# Substitutions in an antibody Fv against a HicB family antitoxin

The starting design was an antibody Fv facing the helices and strands of a type II toxin-antitoxin system HicB family antitoxin from Alphaproteobacteria.

Target: MKRYRGFVPDIWWEEDDAAFHGRVSNVSDMIHFSAGSMTELQNAFEDSVDDYLEFCAEKGIEPKKPYSGRLALRLDPEVHAMADEAAKRTGRSLNQWIMDTVSEAASAENDRRRIRIRNR

Starting design: VH: QVQLVQSGAEMKKPGSSVKVSCKASGGKFNTSRVDWVRQAPGQGLEWMGGIIPHLGKTKYAEKFQGRLTITADRATNTAYMELSSLRFEDTAIYYCARTEERFMGPGGMHYWGQGTLVTVSS VL: DIVMTQSPLSLPVTPGEPASISCRSNQSLYDERFGELLNWYLQRPGQSPQVLIYFASKRYPGVPDRFSGSGSGTDFTLKISRVEAEDVGVYYCMQSLNRRYTFGPGTKVDIK

Co-folded model of the target and the binder:
């Protein structure tokens, strides 16, 4: 599916509804959509983004900006060198290695919090 | 702003049926979920069932399976519930509620109708 | 079957004082795609219910910031930092996991 106004869709099939569902993955607010076909799903996604922005304007709420995925880092020179070497050893660019490492760390932190707080 | 207007109070006999309407104005009805919730005198809120009009999907609480039917007319932005085989304990205020599912997910009945009193007596 | 409980069932309050209402479920209300599927409603005397909190902690637009929600999994709390006379009514929690809904029994908040 295509991005729309900087928002990125994440979609799935919902067996219980026999329909496609999705949410925007790069904003902290909920933006959800659904449709009976993939063709309709793109339209439903774009409509939900527009409706979200209209809803925020109507209620006087500042809409959340979608995360771009771009960020500037400052690393200690030693850490920079170690990360670059680790990337090379595994056949990855520095950017890809950092992305994979940060993704794993963030996921592990979220899992630890969920296990401690909610599931018995 | 979204408004939900329900049909008027009903007096019914045991064994009969009642059909209550819920008309939405304002907002975008096609992507909303509509649910029915009842409240017996002096009691709490009880979810009965709901419909997602643009998907044509309904769900019913197990207690009402077999005698509750929920429908929607997208052309008129109106949802309906019909409860059959009425009993004395079905005396309650019946509310419709609409969810802004797009912004709040599968929960949050955000707009409520004024309620419809259904009295079941002999 | 998801069972929702609330405590206390009756809560006399003095205006200006804080209030706290607990809601518990017999199973986790966390959904991987949507988060904590727990909502709070207020029904004032003679009125239809109105939404206060969704996703356990998010205030619906227009709800005063003296209302706050917290909790996760099976334990949730609604707090009123400074009760006002207009806050009198019955407070319900509601779970929405799997698009099937269950209300708690309600907590009646009255002025002492």
């Amino acid at each position: 599916m295509k991005r729309y106004r900087g928002f990125v869709p994440d979609i799935w099939w919902e067996e219980d509804d026999a329909a496609f569902h999705g949410r925007v993955s790069n904003v902290s607010d909920m933006i959800h959509f659904s449709a009976g076909s993939m063709t309709e799903l793109q339209n439903a996604f774009e409509d939900s983004v527009d409706d979200y922005l209209e809803f925020c304007a109507e209620k006087g709420i500042e809409p959340k900006k979608p995360y771009s995925g771009r960020l500037a880092l400052r690393l200690d020179p030693e850490v920079h060198a170690m990360a670059d070497e680790a990337a090379k050893r595994t056949g990855r660019s520095l950017n890809q290695w950092i992305m994979d490492t940060v993704s794993e760390a963030a996921s592990a932190e979220n899992d630890r919090r969920r296990i401690r707080i909610r599931n018995r | 702003q979204v408004q939900l207007v329900q049909s008027g109070a009903e007096m019914k006999k045991p064994g009969s049926s009642v059909k209550v309407s819920c008309k939405a104005s304002g907002g975008k009805f096609n992507t909303s979920r509509v649910d029915w919730v009842r409240q017996a005198p002096g009691q709490g809120l009880e979810w009965m069932g709901g419909i997602i009009p643009h998907l044509g999907k309904t769900k019913y609480a197990e207690k009402f399976q077999g005698r509750l039917t929920i429908t929607a007319d997208r052309a008129t932005n109106t949802a309906y519930m019909e409860l059959s085989s009425l009993r004395f304990e079905d005396t309650a205020i019946y509310y419709c509620a609409r969810t802004e599912e797009r912004f709040m997910g599968p929960g949050g009945m955000h707009y409520w109708g004024q309620g419809t009193l259904v009295t079941v007596s002999s | 079957d998801i069972v929702m409980t609330q405590s206390p069932l009756s809560l006399p309050v003095t205006p200006g004082e804080p209030a706290s209402i607990s809601c518990r479920s017999n199973q986790s209300l966390y959904d991987e795609r949507f988060g904590e599927l727990l909502n709070w409603y207020l029904q004032r005397p003679g009125q239809s219910p109105q939404v206060l909190i969704y996703f356990a902690s998010k205030r619906y637009p227009g709800v005063p910031d003296r209302f706050s929600g917290s909790g996760s999994g099976t334990d949730f709390t609604l707090k009123i930092s400074r009760v006002e006379a207009e806050d009198v009514g019955v407070y319900y929690c509601m779970q929405s996991l799997n698009r099937r809904y269950t209300f708690g029994p309600g907590t009646k908040v009255d002025i002492k």

All structures and binding effects here are model predictions, not experimental findings. Numbering runs sequentially along each chain.

CDR-H3 lay against the target's H32 strand and the helix carrying D51, Y52 and F55. The light chain covered target W12 and M30, while basic residues from both chains met target D16 and D17. This design was the first lead.

## Step 1: heavy-chain F103N, light-chain F55M+Y60F

Heavy-chain F103 rested on target D51, Y52 and F55. Light-chain F55 touched target M30, and Y60 had no steady partner. Applied to the current lead, these substitutions were predicted to be neutral for binding.

The pose shifted, and N103 only grazed target M30, which M55 still touched. New contacts from heavy-chain R102 and light-chain R99 may have compensated.

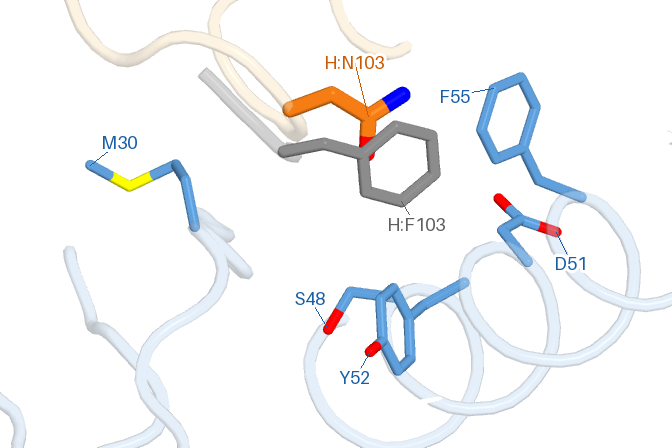
Heavy-chain F103N near target M30, D51, Y52 and F55, with the old side chain gray, the new one orange and target residues blue. Each close-up shows one of several predicted models, with close polar atoms joined by dashes; the description keeps to bonds found in a majority of the models.

## Step 2: heavy-chain K57N, light-chain E36D

K57 leaned on target D17, while E36 made no lasting contact. What this pair did to predicted binding was leave it about as it was.

N57 hydrogen-bonded to the target D17 backbone, perhaps offsetting the lost salt bridge between heavy-chain K59 and target D16.

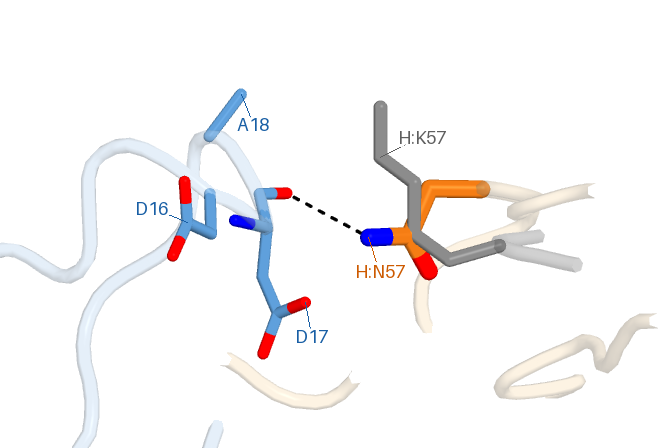
Heavy-chain K57N beside target D16, D17 and A18.

## Step 3: heavy-chain L55M, light-chain R33Q+Y60E

L55 sat on target A19 and A35. R33 lay on target W12 with a backbone hydrogen bond to target R23, and Y60 was unengaged. The predicted call was worse.

M55 and Q33 kept those contacts and added others, but heavy-chain H54 lost its hydrogen bond to target S34, and K57 left target D17. Disturbing CDR-H2 may have outweighed the gains.

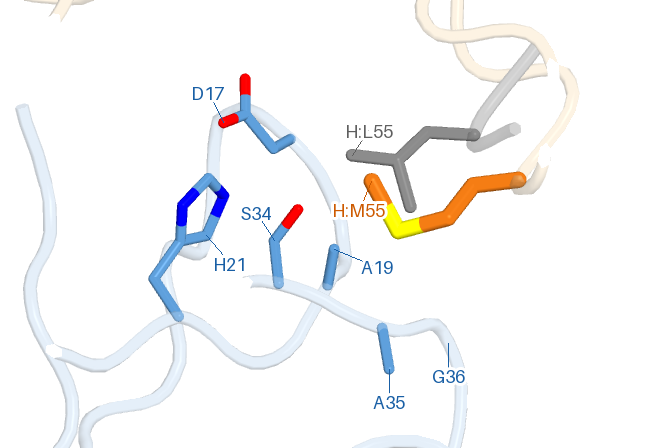
Heavy-chain L55M near target A19, S34 and A35.

## Step 4: heavy-chain L55K+R102W

L55 covered target A19 and A35. R102 paired backbones with target H32 and formed a salt bridge with target D51. With both substitutions engineered in, the Fv was expected to be a far looser partner.

No reliable pose emerged, so contacts could not explain the drop.

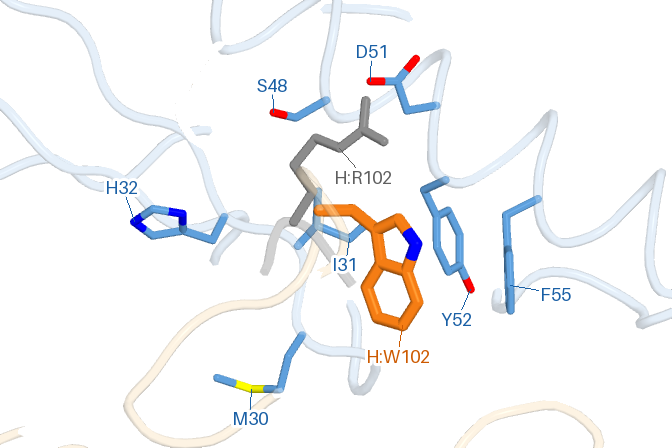
Heavy-chain R102W with target H32, D51, Y52 and F55.

## Step 5: light-chain Y30F+R99P

Y30 touched target R114, and R99 formed a salt bridge with target D17. In the current lead, these substitutions were predicted to be neutral.

F30 kept its contact and P99 settled against target D16. Both the R99 and heavy-chain K59 salt bridges disappeared, suggesting that this acidic patch contributed little.

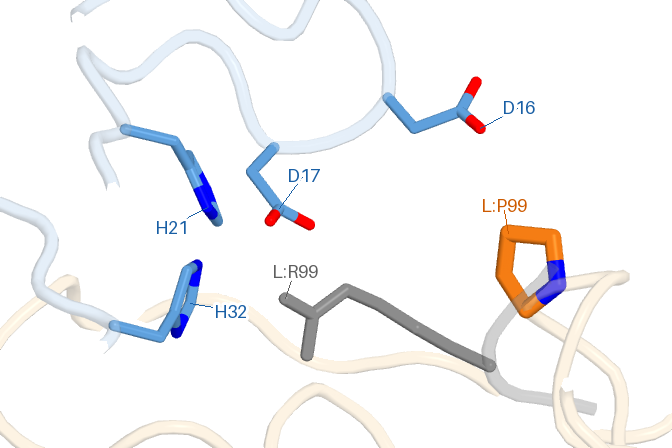
Light-chain R99P near target D16 and D17.

## Step 6: heavy-chain L55V+R102Y, light-chain Y60E

L55 contacted target A19 and A35, R102 held target H32 and D51, and Y60 had no regular partner. The modelled effect was to weaken binding.

V55 kept both alanines. Y102 lay on target S48, D51 and F55, but lacked the salt bridge and paired backbones with target I31 instead. That altered pairing may have been costly, though no substitution was isolated.

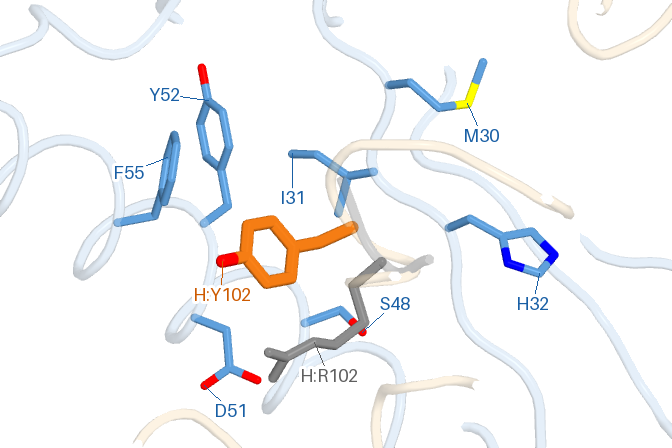
Heavy-chain R102Y near target I31, H32, S48, D51 and F55.

## Step 7: heavy-chain F103W, light-chain Y30F+F34L

F103 lay on the target's D51 helix, Y30 on target R114, and F34 on target W12, M30 and H32. The computed call was no real difference.

W103 reached target I31 and S48 and took over R102's backbone bond to target H32. F30 disengaged and L34 lost target H32, so gains and losses may have cancelled.

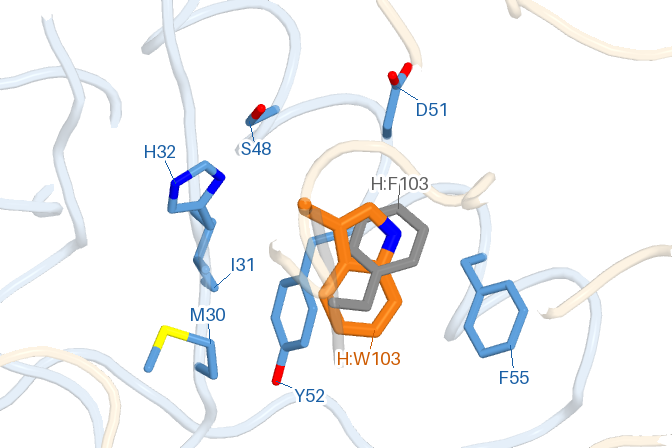
Heavy-chain F103W among target I31, H32, S48, Y52 and F55.

## Step 8: heavy-chain L55T+R102N, light-chain P61Y

L55 met target A19 and A35, R102 met target H32 and D51, and P61 met target F55, K59 and I61. Carrying these substitutions, the Fv was predicted to be a looser partner.

T55 lost steady contact, N102 kept only its backbone bond, and Y61 touched only target K59. Heavy-chain H54 also released target S34. The thinner interface probably explained the decline.

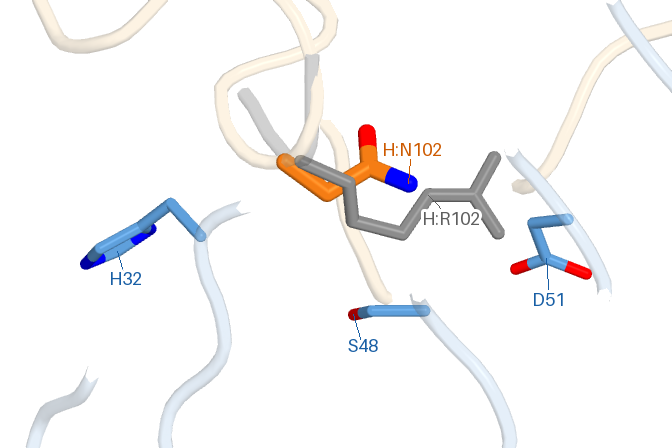
Heavy-chain R102N near target H32, S48 and D51.

## Step 9: heavy-chain R102K, light-chain Y30W+F34L

R102 bridged to target D51, Y30 touched target R114, and F34 covered target W12, M30 and H32. Applied together, the substitutions were predicted to be neutral.

K102 preserved the salt bridge and backbone pairing, so lysine apparently could stand in for arginine. W30 stayed on target R114, while L34 again gave up target H32.

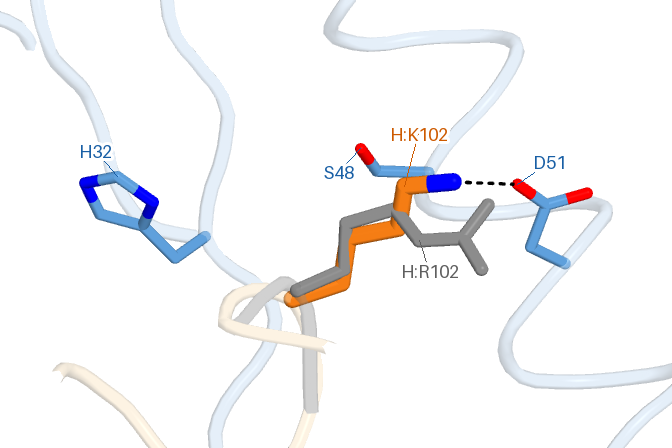
Heavy-chain R102K near target H32, S48 and D51.

## Step 10: light-chain Y30L+F55Y+P61Y

Y30 rested on target R114, light-chain F55 on target M30, and P61 on target F55, K59 and I61. This set left modelled binding essentially as it was.

Only the contact with target K59 went, suggesting that these sites accepted varied shapes.

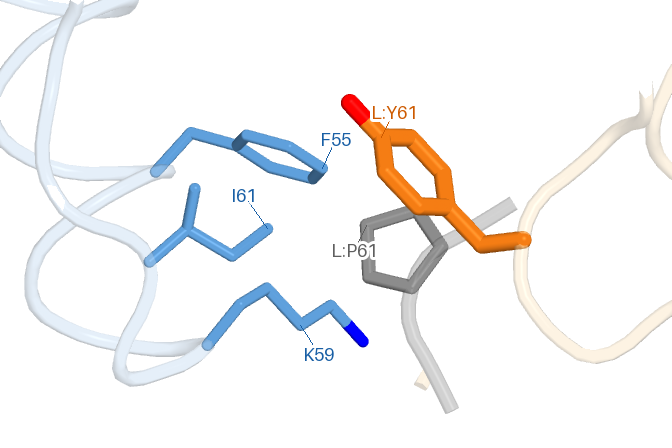
Light-chain P61Y beside target F55, K59 and I61.

## Step 11: light-chain Y30T+F55L+R99Q

The outgoing residues touched target R114, M30 and D17, respectively. The prediction came out as no appreciable difference.

T30 disengaged, L55 stayed on target M30, and Q99 hydrogen-bonded to target D17. Again, charge at light-chain 99 seemed dispensable.

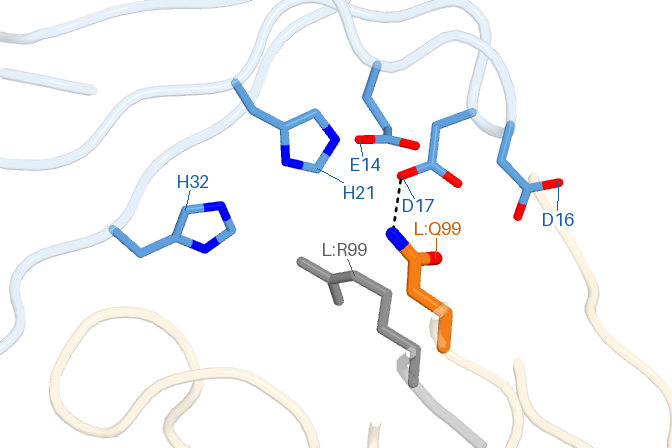
Light-chain R99Q near target D16 and D17.

## Step 12: heavy-chain R102F, light-chain R33I

R102 engaged target H32 and D51, and R33 engaged target W12 and R23. With this pair built in, the Fv was predicted to be a tighter partner, and it became the current lead.

In a shifted pose, F102 kept the target H32 backbone bond and nestled against target S48, D51, Y52 and F55. I33 kept the old contacts and added target R118, which also formed a salt bridge with light-chain D31. Light-chain Y60 reached target F55.

Phenylalanine plausibly fitted this partly aromatic site without tyrosine's hydroxyl or tryptophan's bulk. Removing R33's charge may also have let target R118 approach.

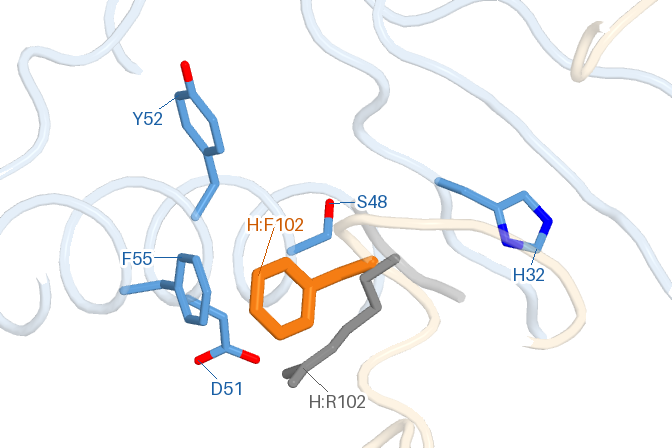
Heavy-chain R102F among target H32, S48, D51, Y52 and F55.

## Step 13: heavy-chain G105E, light-chain I33L+F34L

G105 brushed target M30 and H32. I33 contacted target W12, R23 and R118, and F34 covered target W12, M30 and H32. Applied to the new lead, the set was predicted to be detrimental.

L33 kept its contacts, L34 traded target H32 for R120, and E105 found no steady partner. Heavy-chain E101 ended up near target D51, a possible source of repulsion. F34L had been tolerated earlier, making G105E a suspect, though an unproven one.

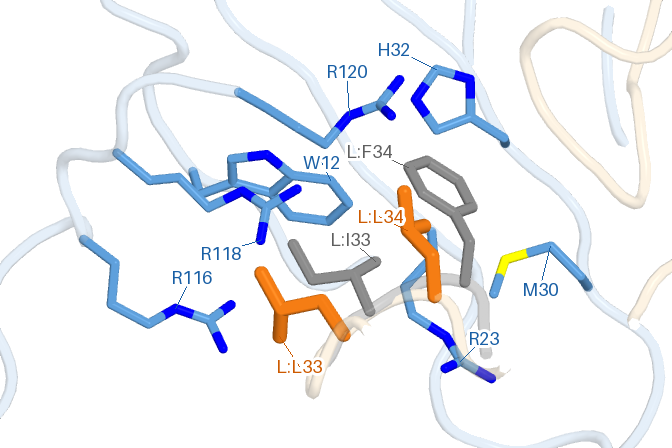
Light-chain I33L+F34L near target W12, R23, M30, H32, R118 and R120.

## Step 14: heavy-chain K28R+T31R, light-chain F34Y

K28 formed a salt bridge with target D51, which T31 scarcely reached. F34 lay on target W12, M30 and H32. What these substitutions did to predicted binding was strengthen it, and they were carried forward.

R28 still touched target D51 but bridged to target E58. R31 formed salt bridges with target E40 and D47 and rested on target A44. Y34 added a hydrogen bond to target H32, and heavy-chain E101 gained one to target S34. Long, positive side chains likely suited this acidic helix, although the hydroxyl may share the credit.

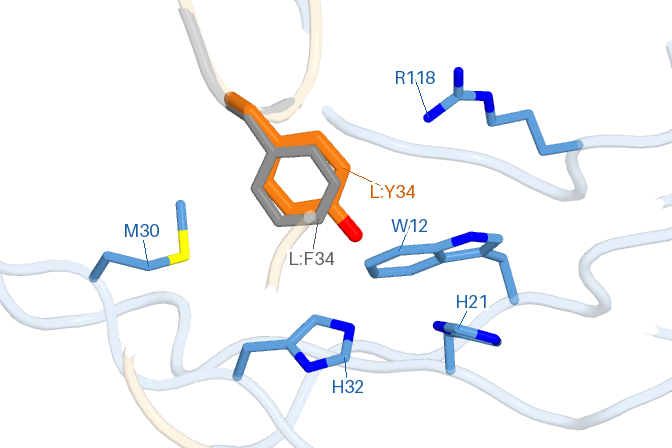
Light-chain F34Y near target W12, M30 and H32.

## Step 15: heavy-chain R28K+F102R

R28 touched target D51 and E58, while F102 filled the space between target I31 and the helix. The predicted call on these reversions was worse.

R102 regained its salt bridge to target D51 but lost the broader packing. K28 missed target E58, and heavy-chain R31 lost target E40. The restored bridge apparently could not cover those losses.

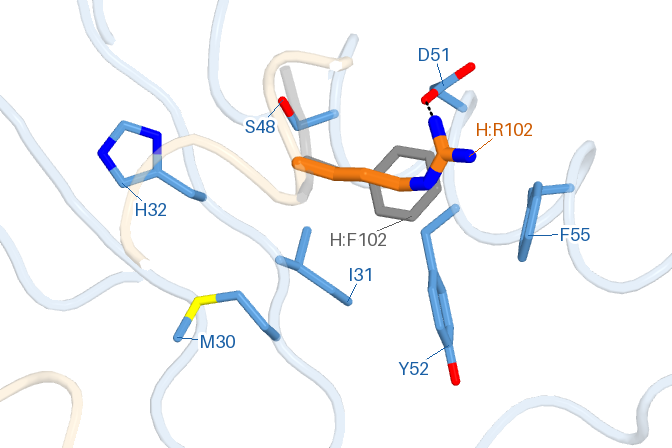
Heavy-chain F102R near target I31, H32, D51, Y52 and F55.

## Step 16: heavy-chain R28F+R31F+F102H

The arginines bridged to target E58, E40 and D47, and F102 sat between strand and helix. So substituted, the Fv was expected to be a much looser partner.

F28 disengaged, and F31 merely rested on target A44 and D47. H102 hydrogen-bonded to target D51 but lost target I31 and S48, while heavy-chain E101 released target F33 and S34. Losing the CDR-H1 salt bridges probably contributed.

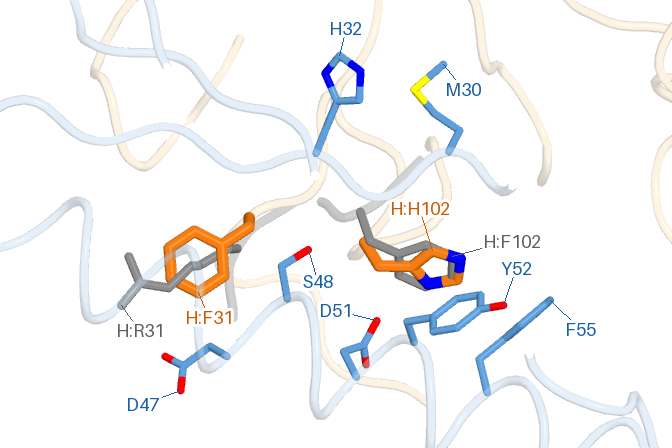
Heavy-chain F102H+R31F near target H32, D47, D51, Y52 and F55.

## What this target wants from a binder

The best design came from step 14, combining heavy-chain K28R+T31R+R102F with light-chain R33I+F34Y. Its predicted binding was far better than the start's, with moderate confidence in the interface.

Final design: VH: QVQLVQSGAEMKKPGSSVKVSCKASGGRFNRSRVDWVRQAPGQGLEWMGGIIPHLGKTKYAEKFQGRLTITADRATNTAYMELSSLRFEDTAIYYCARTEEFFMGPGGMHYWGQGTLVTVSS VL: DIVMTQSPLSLPVTPGEPASISCRSNQSLYDEIYGELLNWYLQRPGQSPQVLIYFASKRYPGVPDRFSGSGSGTDFTLKISRVEAEDVGVYYCMQSLNRRYTFGPGTKVDIK

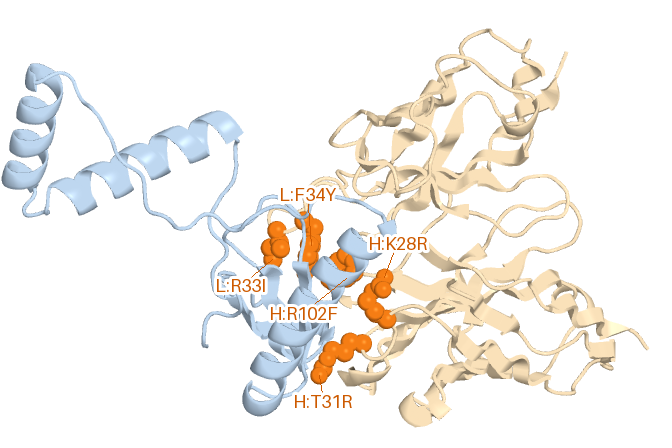
The final complex, with the target pale blue, the binder pale orange and side chains differing from the start as orange spheres.

Substitutions came in groups, so individual credit remains an inference. The predictions favored phenylalanine at heavy-chain 102, packed against target Y52 and F55 with its backbone paired to target H32. They favored arginines at heavy-chain 28 and 31, facing target E40, D47 and E58. Over target W12, they favored a nonpolar isoleucine at light-chain 33 and a tyrosine at 34 that could hydrogen-bond to target H32. Light-chain 30, 55 and 99 looked permissive.

The predictions disfavored every set that replaced heavy-chain L55, removed the CDR-H1 positive charges, introduced heavy-chain G105E or light-chain Y60E, or put tryptophan, tyrosine, histidine or asparagine at heavy-chain 102.